# Editing a minibinder against N5-carboxyaminoimidazole ribonucleotide mutase

The surface this binder covers on bacterial N5-carboxyaminoimidazole ribonucleotide mutase consists of an exposed strand, the helices beside it and their connecting loops. It is rich in charged side chains, with leucines and isoleucines among them. Every structure and outcome here is a computed prediction, and nothing was measured.

Target: MAKVAIVMGSKSDLKVMEPARLTLQKFKIKSEERIISAHRNPDKLVAYVREAEKKGIEVFIAGAGKAAHLPGVIAAHTSSPVIGVPVETSDLGGMDSLLSIVQMPRGVPVATVAINGSQNAALLAVQILSIKDKELKKKFEEYKKSLAEPPKKKTEEKDEEPIIDG

Starting binder, 70 residues: DVEFDAELVYDRVFEYIGVSEDDDNNAMTMRYDEDDNTLIVEFFPRRDGRFERYELIFDKDANLLSMRKL

Predicted structure:
Amino acid sequence: MAKVAIVMGSKSDLKVMEPARLTLQKFKIKSEERIISAHRNPDKLVAYVREAEKKGIEVFIAGAGKAAHLPGVIAAHTSSPVIGVPVETSDLGGMDSLLSIVQMPRGVPVATVAINGSQNAALLAVQILSIKDKELKKKFEEYKKSLAEPPKKKTEEKDEEPIIDG
Amino acid sequence: DVEFDAELVYDRVFEYIGVSEDDDNNAMTMRYDEDDNTLIVEFFPRRDGRFERYELIFDKDANLLSMRKL
């Protein structure tokens, strides 16, 4: 049973949101991804949120690219935590998405991470879930401990990240 | 870590079901099975005013392994 729903408005957001799925997988937290273009069908998004809660979803991670209203709509229809991931767009580099998430009206909070920061959204979801899960809290503490350790020198410069040059 | 081409899977769902992506056919759920290295898709197209429900299962190379109408 999935505990975290990763919601996005377009297949073009799948790549940006993938680190969230992989991070949750690392912690053995089951998740599902929901792609739904909700700006023309807001009732479908609300129906999904209600279905997800009935299925046991406890945290929503919502990507906000061109459909920047997505995290706010989810937050308006659930009592579960919503974490917004601003997605970089070609227009304003994600600043418009960031502002639309952080400027939520009173009573409807969305926790916000950096532009394209889906890994940290998942880590925040892990922290939330760990409040009542001692095993998960222990895993998260070990994760933080591993960040302080230097990597072993057997993979120096062999696994370079792709450079996007145009 | 198992890498899936989820965008390719997304496109192939429309192709296999035989509908175009539009306001009625734009909702899809993806779940990843680590033990089997499969991507499980639930898709809810609308035909003749009614929502249908499909389950499609893909491998990591986006090859269709199974498809059923629920």

The binder's first strand pairs with the target's strand through backbone hydrogen bonds, while its first helix rests on target Lys11, Leu14 and Ile35. All edits are to the binder. Each variant is compared with the template, meaning the best design so far.

## Asp23Asn/Thr29Tyr/Phe44Glu

Q: Does predicted binding survive Asp23Asn/Thr29Tyr/Phe44Glu intact?

A: No, it weakens. Uncharged Asn23 gives up the binder loop's salt bridge to target Arg40. On the first strand, Tyr29 hydrogen-bonds to target Glu32 instead of Arg34. On the second, Glu44 loses phenylalanine's packing on that arginine and only grazes target Lys44. Loosening the hold on both arginines may explain the decline.

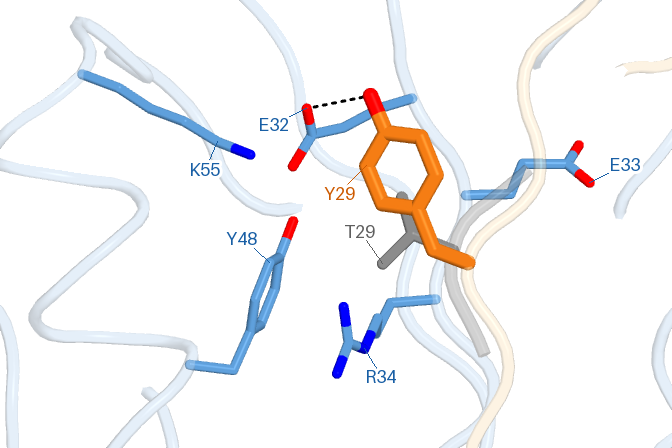
Thr29Tyr near target Glu32 and Arg34, with the old side chain gray, the new one orange and target residues blue. In every panel, a dashed line is a polar contact in that particular model; the discussion ignores those that don't recur across predictions.

## Asp11Leu/Asn26Glu

Q: Verdict on Asp11Leu/Asn26Glu?

A: Detrimental to predicted binding. In the binder's helix, Leu11 still touches target Lys11 but cannot pair with its charge. On the strand, Glu26 loses asparagine's packing on target Ser37 and hydrogen bond to target Lys44. Binder Glu21 picks up a salt bridge to target Lys11, apparently too little compensation.

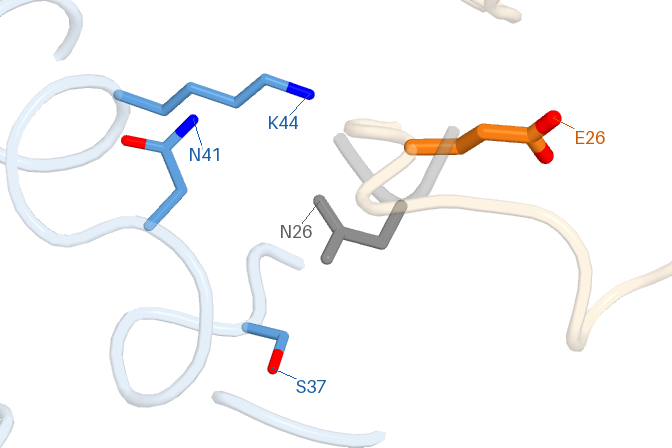
Asn26Glu beside target Ser37, Asn41 and Lys44.

## Tyr10Asp/Ala27Ile

Q: Is the predicted effect of Tyr10Asp/Ala27Ile on affinity enhancing, neutral or detrimental?

A: Strongly detrimental, with no reliable placement of the binder. The template's helical Tyr10 packs on target Lys11 and Ile35, and its strand residue Ala27 on target Ile36. Aspartate probably covers that greasy surface poorly, while isoleucine may crowd the strand.

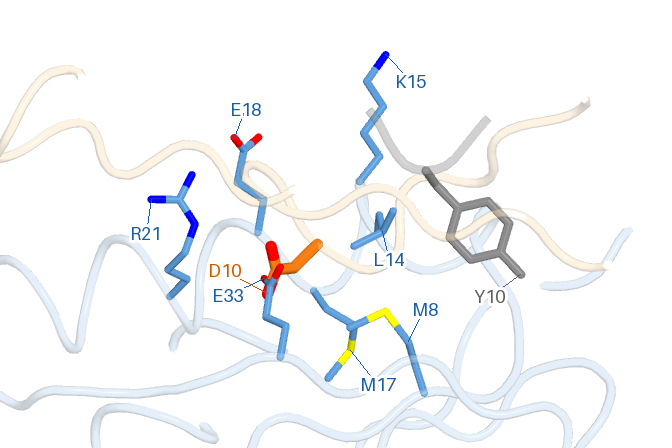
Tyr10Asp laid onto the template's pose, near target Leu14, Arg21 and Glu33.

## Ala6Trp/Asp11Ala/Met28Asp

Q: Does Ala6Trp/Asp11Ala/Met28Asp leave predicted binding unchanged?

A: No, it falls sharply, and no dependable complex emerges. Tryptophan adds great bulk where binder Ala6 meets target Leu14, and Ala11 cannot form a salt bridge to target Lys11. Aspartate, a poor strand former, replaces binder Met28, whose backbone pairs with target Ile35. Any of these could be responsible.

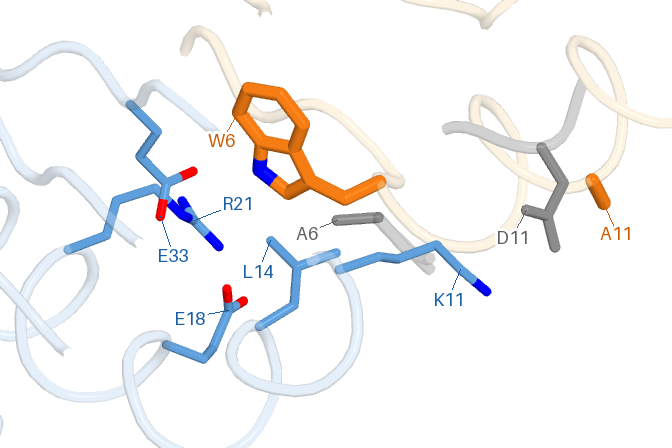
Ala6Trp and Asp11Ala with target Lys11, Leu14 and Glu33.

## Ala6Thr/Tyr10Trp

Q: Does modelled binding come through Ala6Thr/Tyr10Trp intact?

A: No, it weakens greatly, leaving the binder's position uncertain. Both edits enlarge the helix face that rests on target Lys11, Leu14 and Ile35. Branched threonine also suits a helix less well than alanine, so crowding and strain are both plausible.

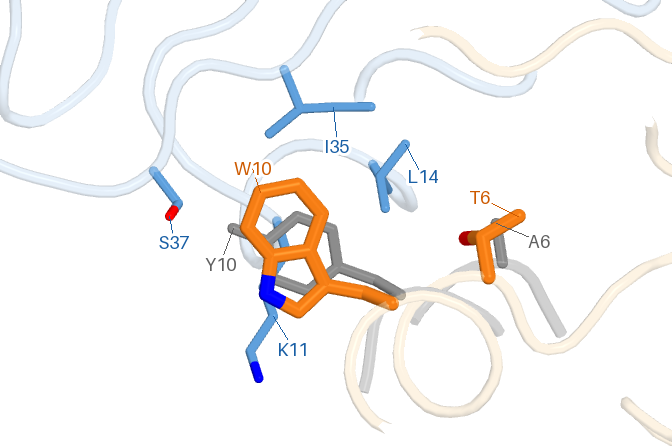
Tyr10Trp and Ala6Thr facing target Lys11, Leu14 and Ile35.

## Met30Ile/Phe44Glu/Arg46Glu

Q: What is the verdict on Met30Ile/Phe44Glu/Arg46Glu?

A: Beneficial to predicted binding, and this becomes the template. Binder Ile30, a good strand former, keeps methionine's backbone bond to target Glu33 and packing on Ile35. Binder Glu44 trades packing on target Arg34 for a salt bridge, while loop position 46 has no steady contact before or after. Binder Glu21 and Asp24 gain salt bridges to target Lys11 and Arg40, respectively.

Better charge matching is a plausible cause. However, Phe44Glu also appears in the first variant without that bridge, so its value may depend on the accompanying edits.

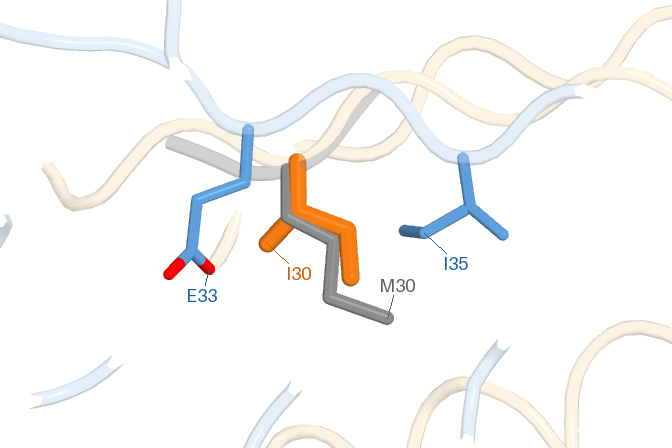
Met30Ile alongside target Glu33 and Ile35.

## Ala27Gln/Glu34Arg

Q: How does Ala27Gln/Glu34Arg affect predicted affinity: enhancing, neutral or detrimental?

A: Detrimental. Binder Gln27 packs on target Ile36 and Lys44 as alanine does. In a binder loop, Arg34 loses glutamate's hydrogen bond to target Gln25 and brings a positive charge near target Lys28. Binder Tyr32 also leaves target Arg21 and Glu33. Repulsion may contribute to the drop.

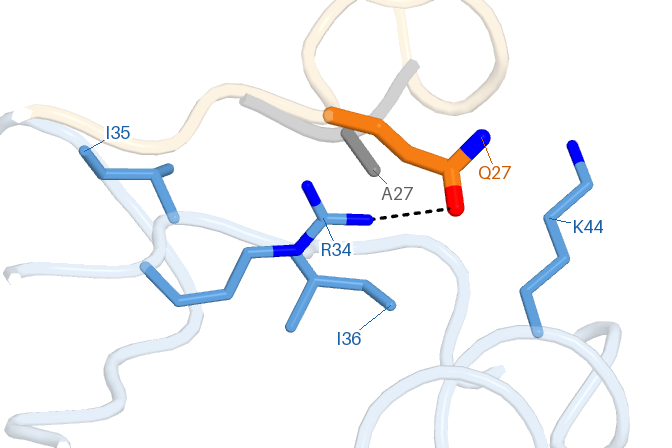
Ala27Gln near target Ile36 and Lys44.

## Met28Asp/Tyr32Trp

Q: Is predicted binding unchanged by Met28Asp/Tyr32Trp?

A: No, it drops steeply, and the binder finds no convincing position. Both edits lie on the pairing strand, where aspartate may unsettle the backbone bond to target Ile35. Tryptophan lacks the hydroxyl of binder Tyr32, which sits against target Arg21 and Glu33. Met28Asp recurs in a large loss, but again with company.

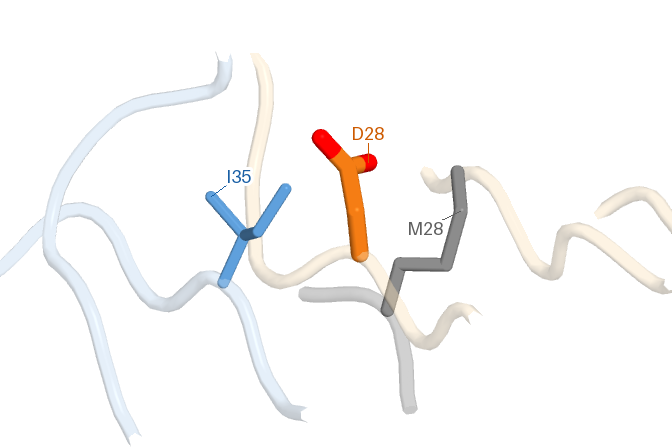
Met28Asp opposite target Ile35.

## Ala6Ser/Arg53Glu

Q: Does predicted binding survive Ala6Ser/Arg53Glu?

A: Yes, and it improves, so both edits are carried forward. Binder Ser6 keeps the packing on target Leu14 and adds a hydrogen bond to target Glu33, suggesting that a small hydroxyl fits here. Binder Glu53 gives up arginine's salt bridge to target Glu51.

Near the binder's N-terminus, Val2 and Phe4 gain backbone hydrogen bonds to target Gln25 and Arg21, respectively, while binder Tyr32 loses its bond to target Glu33. Neither edit can be credited alone.

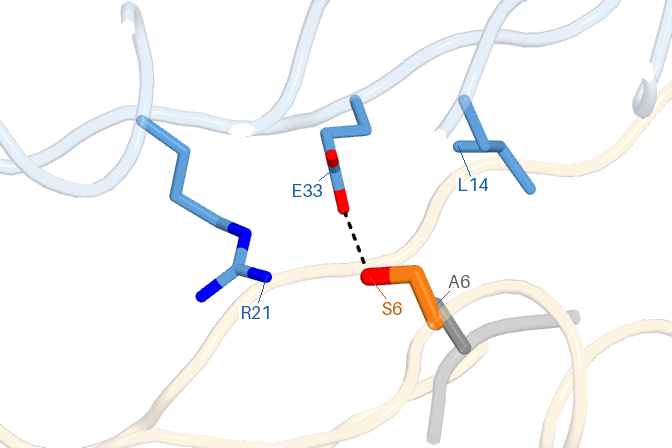
Ala6Ser among target Leu14, Arg21 and Glu33.

## Val2Pro/Glu21Arg/Ala27Val

Q: Verdict on Val2Pro/Glu21Arg/Ala27Val?

A: Highly detrimental to modelled binding. Proline has no backbone NH, and binder position 2 loses its hydrogen bond to target Gln25. Reversing the charge at binder loop position 21 removes the salt bridge to target Lys11. Binder Val27 still packs on target Ile36, so the lost polar links are the more visible explanation.

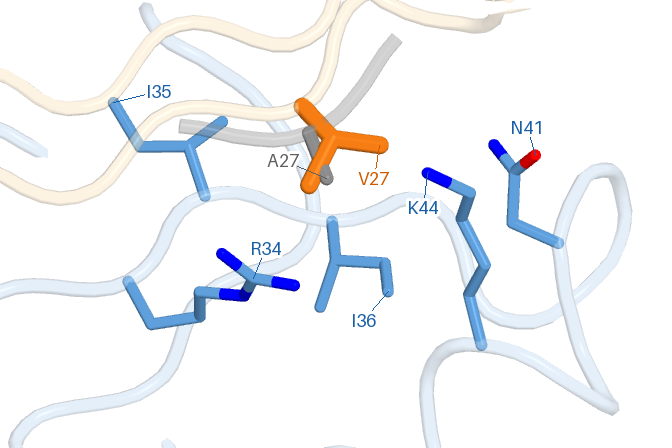
Ala27Val beside target Ile36 and Lys44.

## Glu3Met/Glu7His/Thr29Val

Q: Classify the predicted effect of Glu3Met/Glu7His/Thr29Val on affinity: enhancing, neutral or detrimental?

A: Severely detrimental, with no trustworthy arrangement of the complex. In the template, Glu3 only brushes target Leu22, and Glu7 target Lys11 and Leu14. Valine matches the shape of binder Thr29 but lacks its hydroxyl for bonding to target Arg34. These contacts alone hardly explain so large a fall.

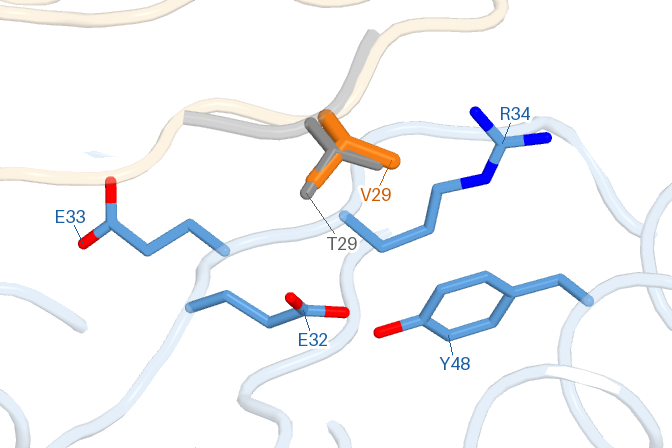
Thr29Val near target Glu32 and Arg34.

## Phe4Leu/Ala27Gly

Q: Does Phe4Leu/Ala27Gly leave expected binding unchanged?

A: No, it goes down. Binder Leu4 packs on target Arg21 but loses the backbone bond to it, and the bonds from binder Val2 and Ser6 vanish too. Binder Gly27 has no methyl group to rest on target Ile36 and probably makes the strand more flexible.

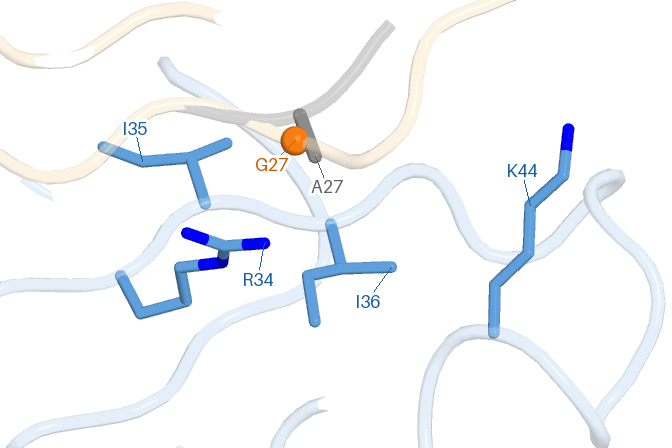
Ala27Gly opposite target Arg34, Ile35 and Ile36.

## Met28Pro/Phe51Leu

Q: Does predicted binding withstand Met28Pro/Phe51Leu?

A: No, it weakens drastically. Binder Pro28 cannot donate a backbone hydrogen bond, and the pairing with target Ile35 disappears. In a binder loop, Leu51 loses phenylalanine's packing on target Lys44. The hydrogen bonds from binder Val2, Phe4 and Ser6 also go, suggesting a disturbance across the interface.

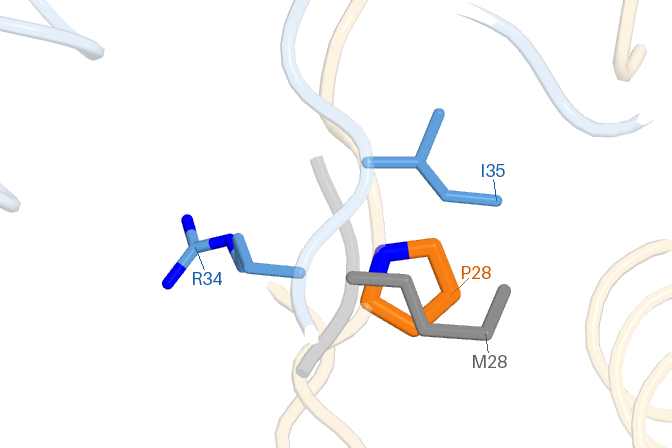
Met28Pro next to target Arg34 and Ile35.

## Ile30Asn/Glu44Tyr

Q: What is the verdict on Ile30Asn/Glu44Tyr?

A: Very detrimental to predicted binding, and no credible docking remains. Asparagine favors strands less than isoleucine and may disturb the binder's pairing with target Glu33. Tyrosine cannot reproduce the salt bridges that the template's Glu44 now makes to target Arg34 and Lys44.

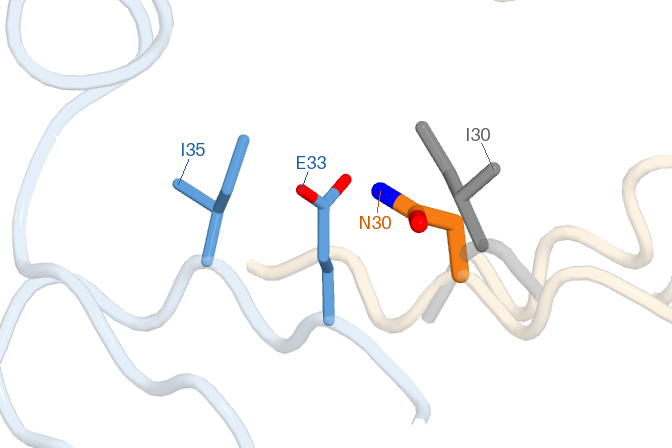
Ile30Asn with target Glu33 and Ile35.

## Asp1Lys/Ile30Arg

Q: Is Asp1Lys/Ile30Arg predicted to be enhancing, neutral or detrimental for affinity?

A: About neutral, so the template stays. Binder Arg30 keeps the backbone pairing with target Glu33, adds a salt bridge to it and packs on target Ile35. Binder Lys1 loses aspartate's contact with target Lys26, and binder Val2 and Phe4 lose their backbone bonds. Gains on the strand may offset losses at the N-terminus.

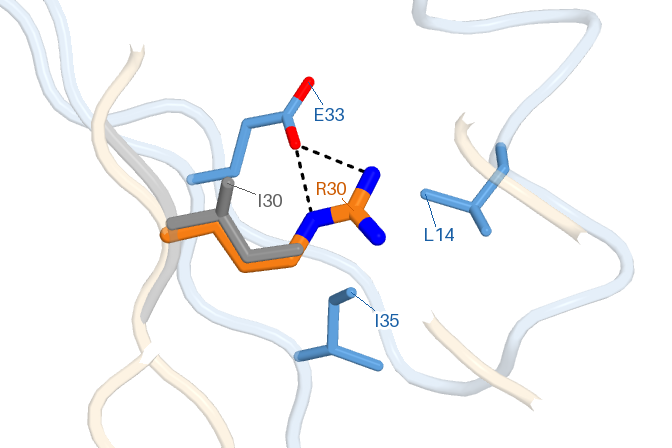
Ile30Arg near target Leu14, Glu33 and Ile35.

## Glu3Tyr/Phe4Tyr

Q: Does Glu3Tyr/Phe4Tyr leave predicted binding unchanged?

A: No, it goes up, and this becomes the template. Where glutamate only skims target Leu22, binder Tyr3 packs on Leu22 and Glu18 and hydrogen-bonds to the latter. A ring with a polar tip seems suited to this mixed helix surface. Binder Tyr4 keeps phenylalanine's contacts with target Arg21, and binder Glu34 gains a salt bridge to target Lys30. Tyr3 shows the clearer change, though it is not tested alone.

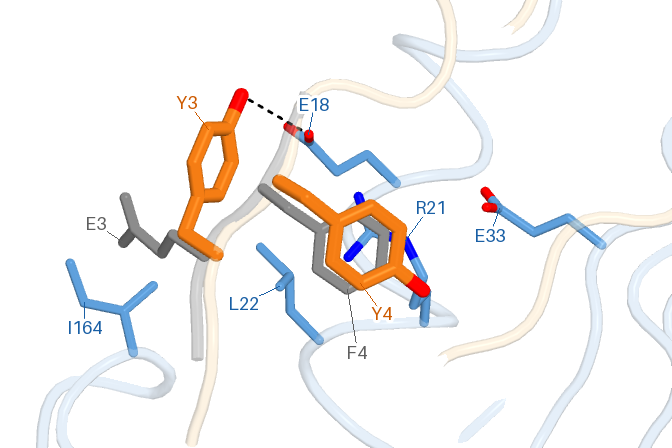
Glu3Tyr and Phe4Tyr against target Glu18, Arg21 and Leu22.

## Asp1Ser/Leu8Glu

Q: Does modelled binding survive Asp1Ser/Leu8Glu intact?

A: Yes, essentially intact, and the template is retained. Binder Ser1 trades a salt bridge to target Lys28 for a hydrogen bond to target Gln25. Helix position 8 has no steady target contact either way. Binder Asp5 gains a salt bridge to target Lys15 as binder Glu34 loses its own, and these exchanges appear to balance.

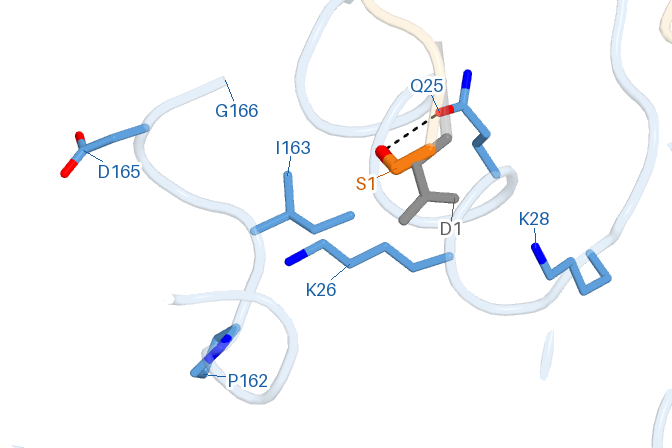
Asp1Ser near target Gln25, Lys26 and Lys28.

## Asp23Ile/Thr29Ile

Q: Verdict on Asp23Ile/Thr29Ile?

A: Detrimental to predicted binding. Binder Ile23 packs on target Ser37, where the template's aspartate has no steady contact. Binder Ile29 packs on target Glu32, Arg34 and Tyr48 but loses threonine's hydrogen bond to Arg34. The salt bridge from binder Glu44 to target Lys44 also goes. Extra packing apparently cannot replace these polar links.

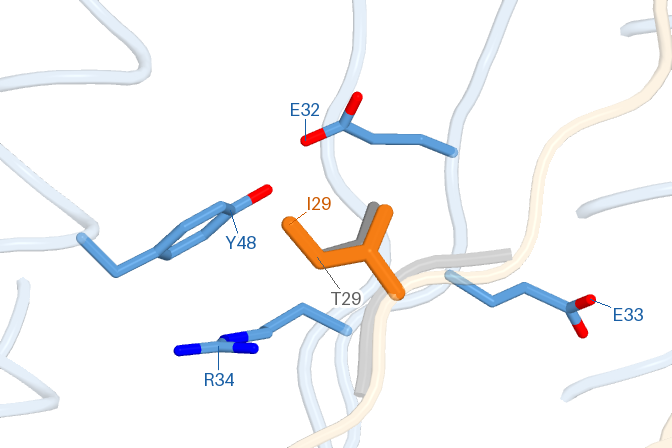
Thr29Ile among target Glu32, Arg34 and Tyr48.

## The best design

The best design carries Glu3Tyr/Phe4Tyr/Ala6Ser/Met30Ile/Phe44Glu/Arg46Glu/Arg53Glu. It is predicted to bind far better than the starting binder, with a confidently modelled interface.

Final binder: DVYYDSELVYDRVFEYIGVSEDDDNNAMTIRYDEDDNTLIVEFEPERDGRFEEYELIFDKDANLLSMRKL

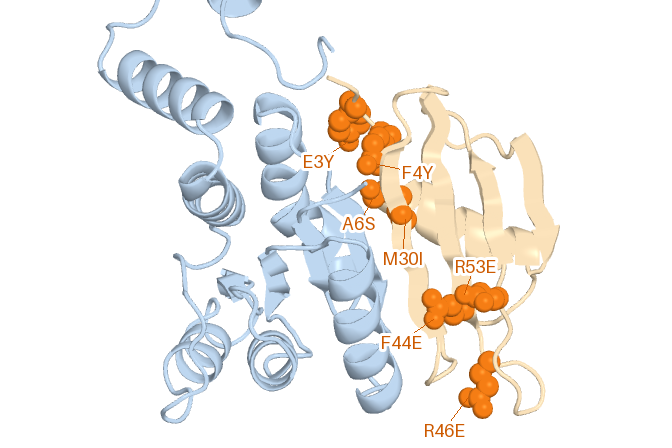
The final complex, with the target pale blue, the binder pale orange and side chains that differ from the start as orange spheres.

## What this target wants from a binder

The predictions favor an intact strand, with binder positions 26, 28 and 30 pairing with the backbone of target Ser37, Ile35 and Glu33. They favor alanine at 27 against target Ile36, and threonine at 29 for its hydrogen bond to target Arg34. Position 30 accepts methionine, isoleucine or arginine.

Against the target's helices, they favor aromatic rings at binder positions 3, 4 and 10, and a small residue such as serine at 6. Around this core they favor acids: binder Asp11 and Glu21 for target Lys11, binder Asp24 for target Arg40, binder Glu34 for target Lys30, and binder Glu44 for target Arg34 and Lys44. Binder positions 1 and 8 appear more forgiving.

Because every variant combines edits, the warnings are inferences. The predictions argue against proline or aspartate in the pairing strand, extra bulk at binder positions 6 and 10, positive charges facing the target's lysines, and trading established polar bonds for hydrophobic packing.